The target was a BrnT family toxin from Calothrix elsteri.

Target sequence: MKFDWDTNKAASNLSKHGVSFEEAQTVFDDSLYVDFYDPEHSVNEERYLIVGESKRGRLLIVSYTERGDSIRLISARELTRLEREIYEER

Starting minibinder: SLYREIARAADEIARKAGGDEELFKRYFERVYARFRGRLSMGKSVFYLLMYRLYLRSRRRRLQ

Folding the sequences together gives this model.
């Protein structure tokens, strides 16, 4: 699986959310991840959300689009407490 | 609490819709309308999390 991103967006995301896109891409290696089509942001391109655990052990939500054979990362952040409670519900 | 209300709503959807994902989508719209002013997340994020809760509730009901 091949990833790319805008380097300025990656720097902004790290500054705003404390999440590097290098970490964010590791969510796709989580065998328990969940992904979803994001109609709110799919105006001129299809956007998706993925939620899962990064290799650093944090639960992240990552926004991305598909570009041919690659995944383009758009944004990433940690789940909020409410989101985490819902995600981890047994 | 808001979490418990959301979890109850997902359980009700699992009971009423069973494995019918089209019915899940219809019930989701009603639930979202009920909670939208109280959520700190967007509709797509809420849908993803509700679907996860729905699947877990459905799994428990089949056991």
């Amino acid at each position: 699986m091949k990833f790319d991103w805008d380097t300025n967006k990656a720097a902004s995301n790290l500054s705003k959310h404390g999440v590097s896109f290098e970490e964010a891409q590791t969510v796709f290696d989580d065998s328990l991840y969940v992904d979803f089509y994001d109609p709110e942001h799919s105006v001129n391109e299809e956007r998706y959300l993925i939620v899962g655990e990064s290799k650093r052990g944090r639960l992240l939500i990552v926004s991305y689009t598909e570009r041919g054979d690659s995944i383009r990362l758009i944004s990433a952040r940690e789940l909020t407490r409410l989101e985490r409670e819902i995600y981890e519900e047994r | 609490s808001l979490y418990r209300e959301i979890a109850r709503a997902a359980d009700e959807i699992a009971r009423k819709a069973g494995g019918d994902e089209e019915l899940f989508k219809r019930y989701f719209e009603r639930v979202y309308a009920r909670f939208r002013g109280r959520l700190s997340m967007g509709k797509s994020v809420f849908y993803l999390l509700m679907y996860r809760l729905y699947l877990r509730s459905r799994r428990r009901r089949l056991q």

All structures and binding effects here were computed, not measured, and may be mistaken.

## Mutant 1: Leu53

The change p.Leu53Glu, in binder helix 3, had a negative predicted effect. Leucine had rested against target Ile86 and Glu89, and the mutant could not be placed reliably. Glutamate probably gave up nonpolar contact while bringing like charges together. The starting design remained the template, the best design so far.

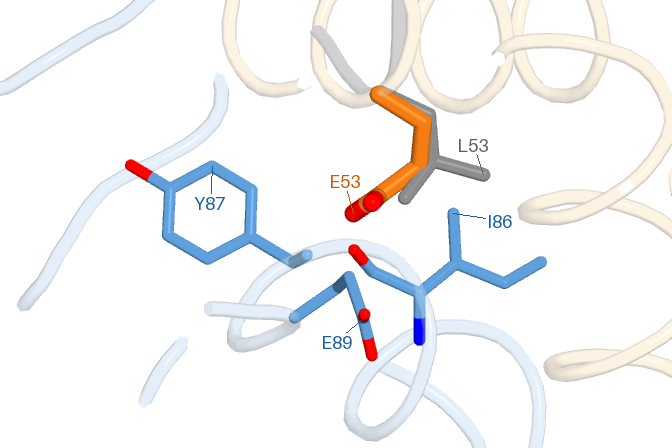
The p.Leu53Glu change on the earlier pose, with the old side chain gray, the new one orange, and target Ile86, Tyr87 and Glu89 blue. Only one of the repeated predictions is pictured each time, with dashes for its possible hydrogen bonds; a bond that most other predictions lack is treated as absent in the text.

## Mutant 2: Tyr47

For p.Tyr47Arg, also in helix 3, the predicted effect was positive. Arginine kept tyrosine's contact with target Phe36, reached Pro39 and formed a salt bridge with Glu40, suggesting that a long cationic side chain suited this acidic loop. Elsewhere, binder Phe24 and Lys25 met target Phe36, and binder Leu48 met target Asp35, while binder Tyr3 and Arg56 lost hydrogen bonds to target Glu89. This mutant became the template.

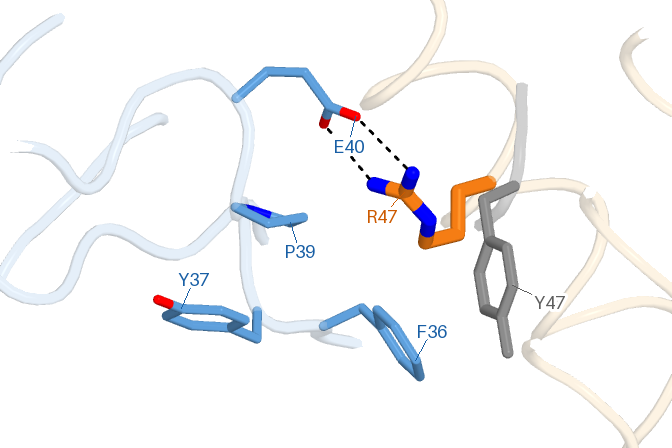
The p.Tyr47Arg change beside target Phe36, Pro39 and Glu40.

## Mutant 3: Arg52

In helix 3, p.Arg52Trp had a strongly negative predicted effect. Arginine had touched target Val34 and Tyr87 and hydrogen-bonded to the latter's backbone. No dependable pose emerged, perhaps because a rigid indole could not reproduce that reach and bonding geometry.

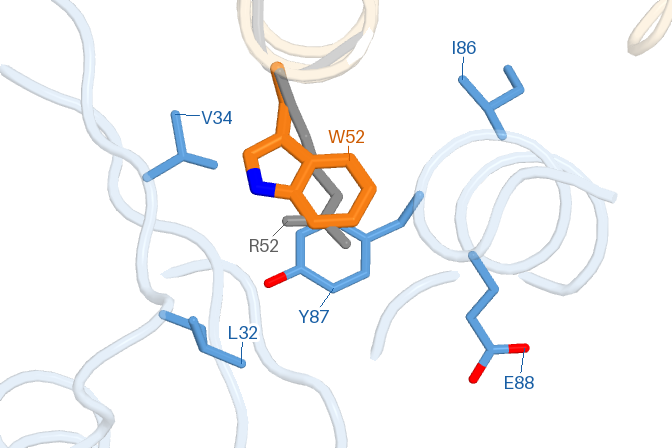
The p.Arg52Trp change on the earlier pose, near target Val34 and Tyr87.

## Mutant 4: Leu48

The predicted effect of p.Leu48Lys was strongly negative. This helix 3 leucine had nestled against the target's strands at Val34, Asp35, Phe36, Leu49, Ile50 and Val51. The mutant's placement was uncertain, but burying a charge in that mostly hydrophobic patch was probably costly.

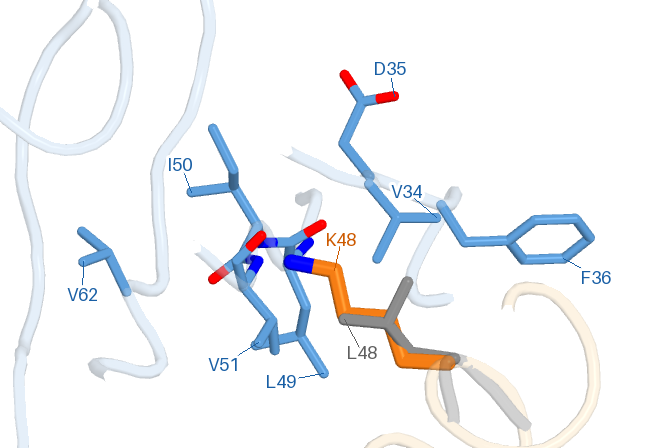
The p.Leu48Lys change on the earlier pose, among target Val34, Phe36, Leu49 and Val51.

## Mutant 5: Met41

A binder loop change, p.Met41Thr, proved strongly negative in the prediction. Methionine had lain along target helix residues Leu82, Glu83 and Ile86. Short, branched threonine may have been unable to span them, though there was no trustworthy pose to confirm this.

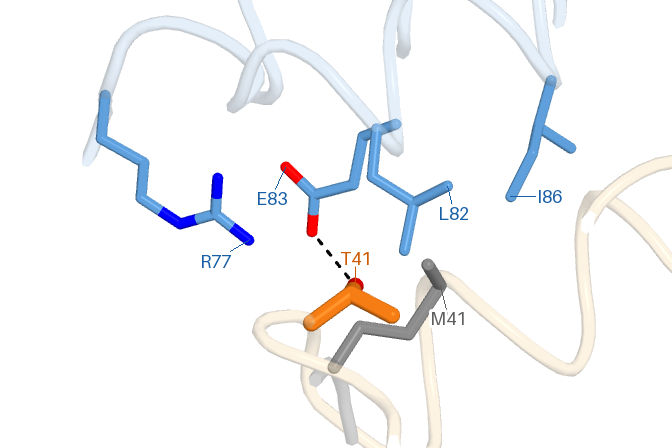
The p.Met41Thr change with target Leu82, Glu83 and Ile86.

## Mutant 6: Arg56

With p.Arg56Tyr, in helix 3, the predicted effect was negative. The template's arginine had formed a salt bridge with target Glu89. The mutant's contacts were unresolved, but neutral tyrosine could not supply that charge pairing, a plausible cause of the decline.

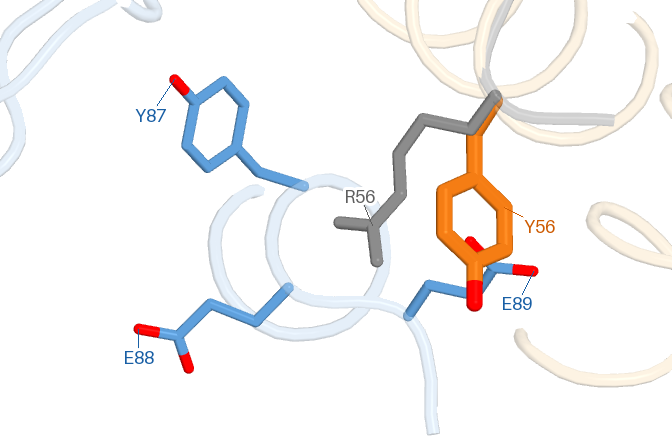
The p.Arg56Tyr change on the earlier pose, near target Tyr87, Glu88 and Glu89.

## Mutant 7: Met41

Back in the loop, p.Met41Lys had a strongly negative predicted effect and left the binding pose uncertain. Lysine offered length and a possible partner for target Glu83, yet its charged tip probably suited target Leu82 and Ile86 less well than methionine's nonpolar end.

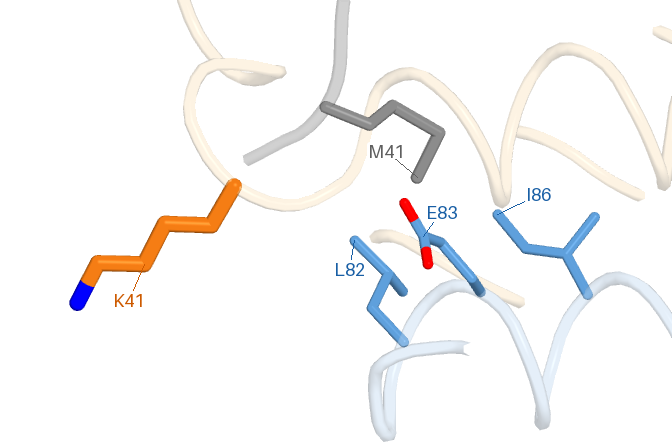
The p.Met41Lys change on the earlier pose, beside target Leu82, Glu83 and Ile86.

## Mutant 8: Tyr51

The prediction for p.Tyr51Ser, in helix 3, was strongly negative. Tyrosine had covered target Val34 and Phe36. No reliable complex was obtained with serine, which was probably too small and polar to shield that hydrophobic surface.

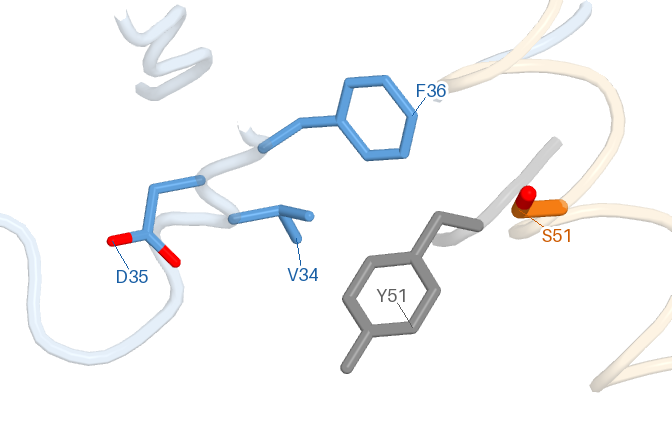
The p.Tyr51Ser change with target Val34, Asp35 and Phe36.

## Mutant 9: Lys43

Early in helix 3, p.Lys43Arg produced a negative predicted effect. Lysine had leaned on target Glu40, whereas the mutant had no well-defined pose. Keeping the charge was apparently insufficient, and the contacts did not explain why.

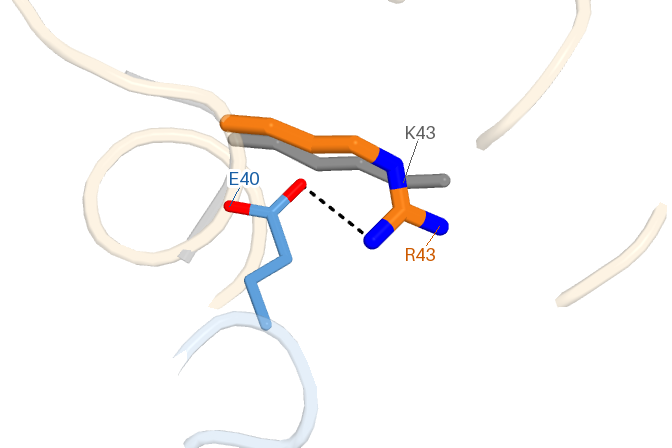
The p.Lys43Arg change next to target Glu40.

## Mutant 10: Met41

The loop change p.Met41Phe was strongly negative in its predicted effect. No credible pose showed phenylalanine taking over the contacts with target Leu82, Glu83 and Ile86. Together with threonine and lysine, it suggested that the site favored methionine's combination of reach, flexibility and nonpolar character.

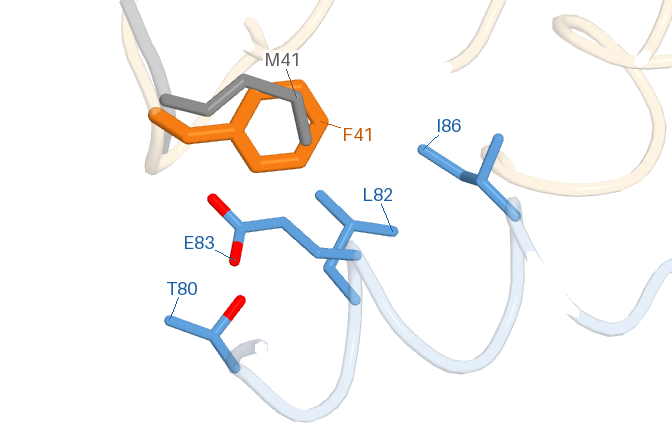
The p.Met41Phe change on the earlier pose, near target Leu82, Glu83 and Ile86.

## Mutant 11: Lys43

For p.Lys43Tyr, the predicted effect was negative. Tyrosine only grazed target Glu40, lysine's former partner. Binder Phe24 and Lys25 lost touch with target Phe36, as did binder Val45 with target Glu83, although binder Ile6 gained target Leu82. Given the arginine result, both lysine's slender shape and its charge may have mattered.

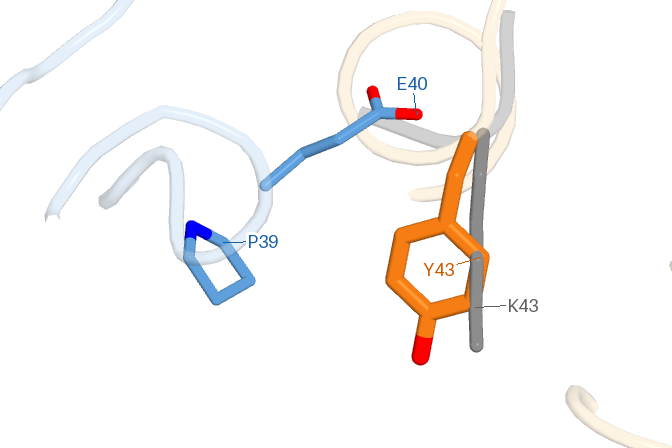
The p.Lys43Tyr change beside target Pro39 and Glu40.

## Mutant 12: Leu49

The binder change p.Leu49Trp had a strongly negative predicted effect. From helix 3, leucine had fitted against target Glu83, Ile86 and Tyr87. The mutant could not be positioned with confidence, possibly because tryptophan crowded the meeting of the two helices.

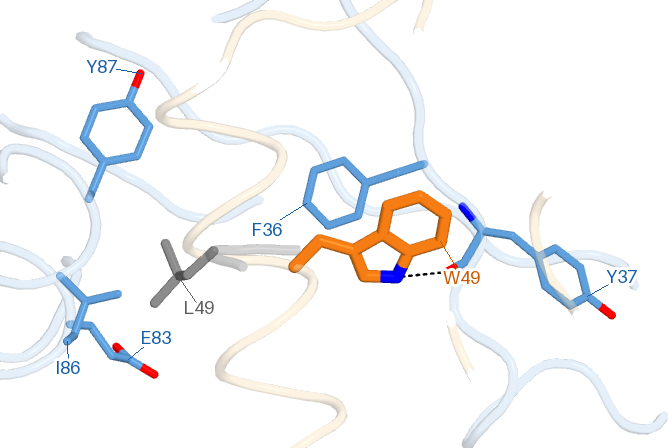
The p.Leu49Trp change with target Glu83, Ile86 and Tyr87.

## Mutant 13: Ser57

Toward the end of helix 3, p.Ser57Arg had a strongly positive predicted effect. Serine had made no consistent target contact, whereas arginine hydrogen-bonded to the backbone of target Arg90. Its reach, and perhaps its charge near an acidic stretch, seemed to outweigh the lost contact between binder Leu53 and target Ile86. The new template carried both Arg47 and Arg57.

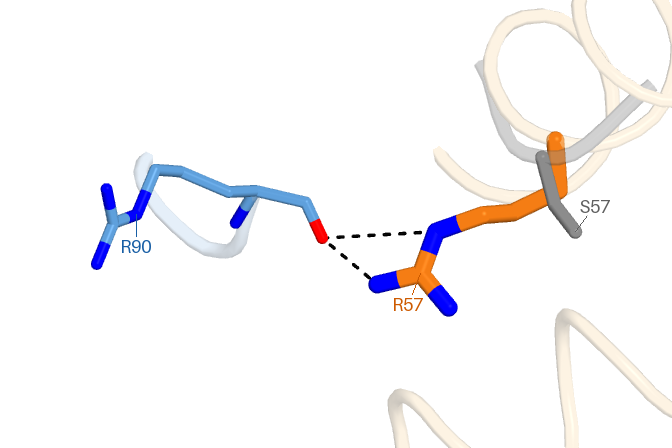
The p.Ser57Arg change next to target Arg90.

## Mutant 14: Leu48

The predicted effect of p.Leu48Ile was about neutral. Isoleucine touched the same target strand residues as leucine, including Val34, Phe36 and Val51. Unlike lysine, it preserved size and hydrophobicity, which likely explained the tolerance. The template kept leucine.

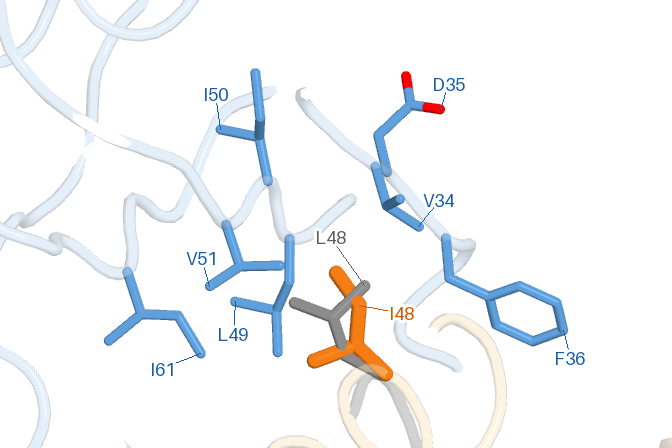
The p.Leu48Ile change among target Val34, Phe36, Leu49 and Val51.

## Mutant 15: Ser44

With p.Ser44Val, in helix 3, came a strongly negative predicted effect. Serine had hydrogen-bonded to target Asp38 and Glu40. The mutant's pose was unreliable, but valine's side chain could donate no such bonds and probably left these acidic residues poorly partnered.

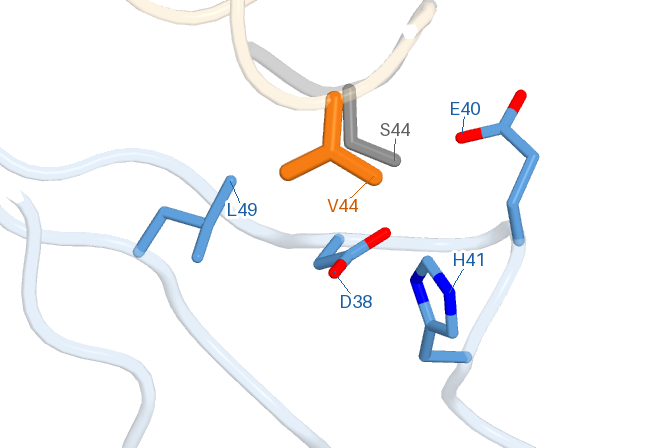
The p.Ser44Val change on the earlier pose, near target Asp38, Glu40 and His41.

## Mutant 16: Tyr3

In helix 1, p.Tyr3Lys gave a positive predicted effect. Both side chains lay against target Glu85, so the contacts alone did not explain the gain. General attraction to the acidic surface was plausible, though no salt bridge appeared. Lys3 joined Arg47 and Arg57 in the template.

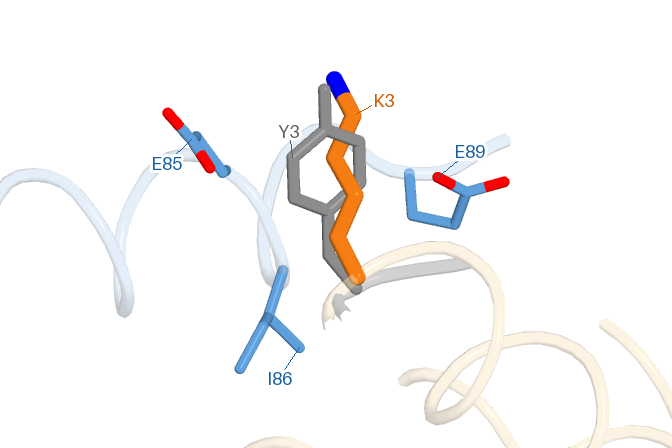
The p.Tyr3Lys change with target Glu85, Ile86 and Glu89.

## Mutant 17: Leu49

The binder change p.Leu49Arg was strongly negative in the prediction. In this template, leucine had contacted target Glu83 and Ile86. Arginine yielded no convincing pose despite the nearby glutamate. As with tryptophan, a larger side chain may have disrupted a snug nonpolar fit.

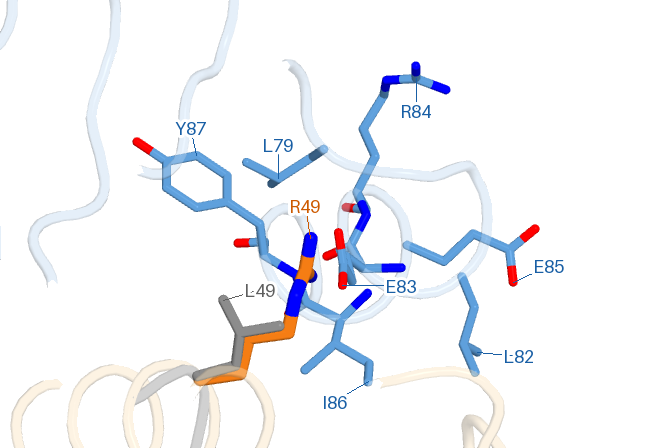
The p.Leu49Arg change on the earlier pose, beside target Glu83, Ile86 and Tyr87.

## Mutant 18: Ser44

For p.Ser44Asn, the predicted effect was essentially neutral. Asparagine kept a hydrogen bond to target Asp38, bonded to His41 instead of Glu40, and pressed against target Asp38 and Leu49. Binder Lys43 lost its salt bridge to target Glu40. The contrast with valine suggested that hydrogen bonding mattered here. Serine stayed in the template.

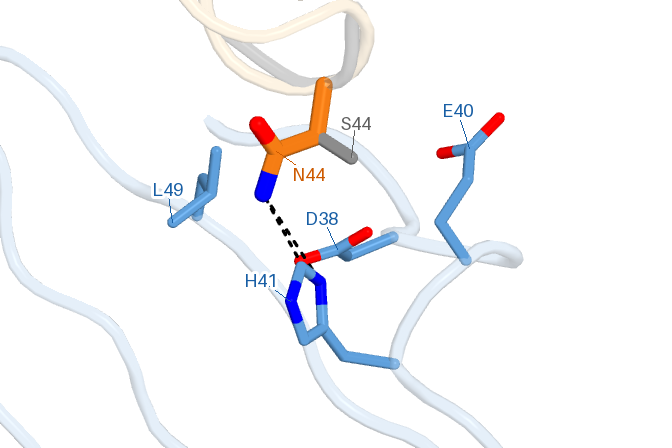
The p.Ser44Asn change with target Asp38, Glu40, His41 and Leu49.

## The resulting design

The best design combined p.Tyr3Lys, p.Tyr47Arg and p.Ser57Arg, with a strongly positive predicted effect relative to the start and a confidently modelled interface.

Final sequence: SLKREIARAADEIARKAGGDEELFKRYFERVYARFRGRLSMGKSVFRLLMYRLYLRRRRRRLQ

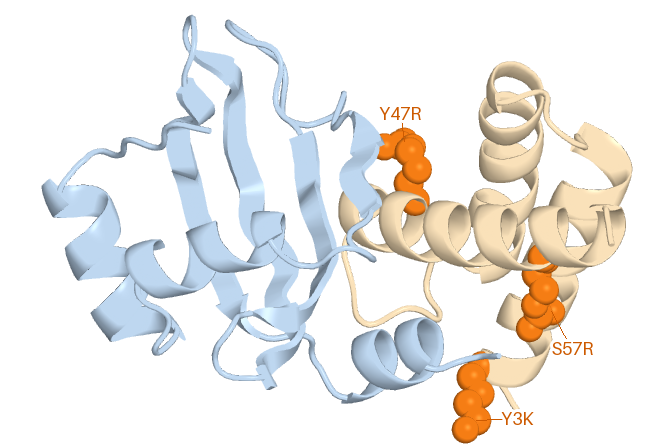
The whole final complex, with the target pale blue, the binder pale orange and the side chains changed from the start as orange spheres.

The predictions favored a closely fitted nonpolar center, carried mainly by binder helix 3. Against the target strands around Val34, Phe36 and Val51, that meant leucine or isoleucine at binder position 48 and tyrosine at 51. Against the target helix around Ile86, it meant methionine at binder position 41 and leucine at 49. Adding charge at 41, 48 or 49, adding bulk at 41 or 49, and shortening 41 or 51 were all strongly disfavored.

Around that center, the predictions favored basic residues and hydrogen-bond donors. The target's Asp38 to Glu40 loop was best served by binder Lys43, Arg47, and serine or asparagine at 44. The target's stretch from Glu85 to Arg90 suited binder Lys3, Arg52, Arg56 and Arg57, the last of which also formed a salt bridge with target Glu89 in the final model. Every gain came from adding a basic side chain at these edges. There, the predictions argued against glutamate at binder position 53, valine at 44, arginine at 43, and aromatic replacements for the basic residues at 43, 52 and 56.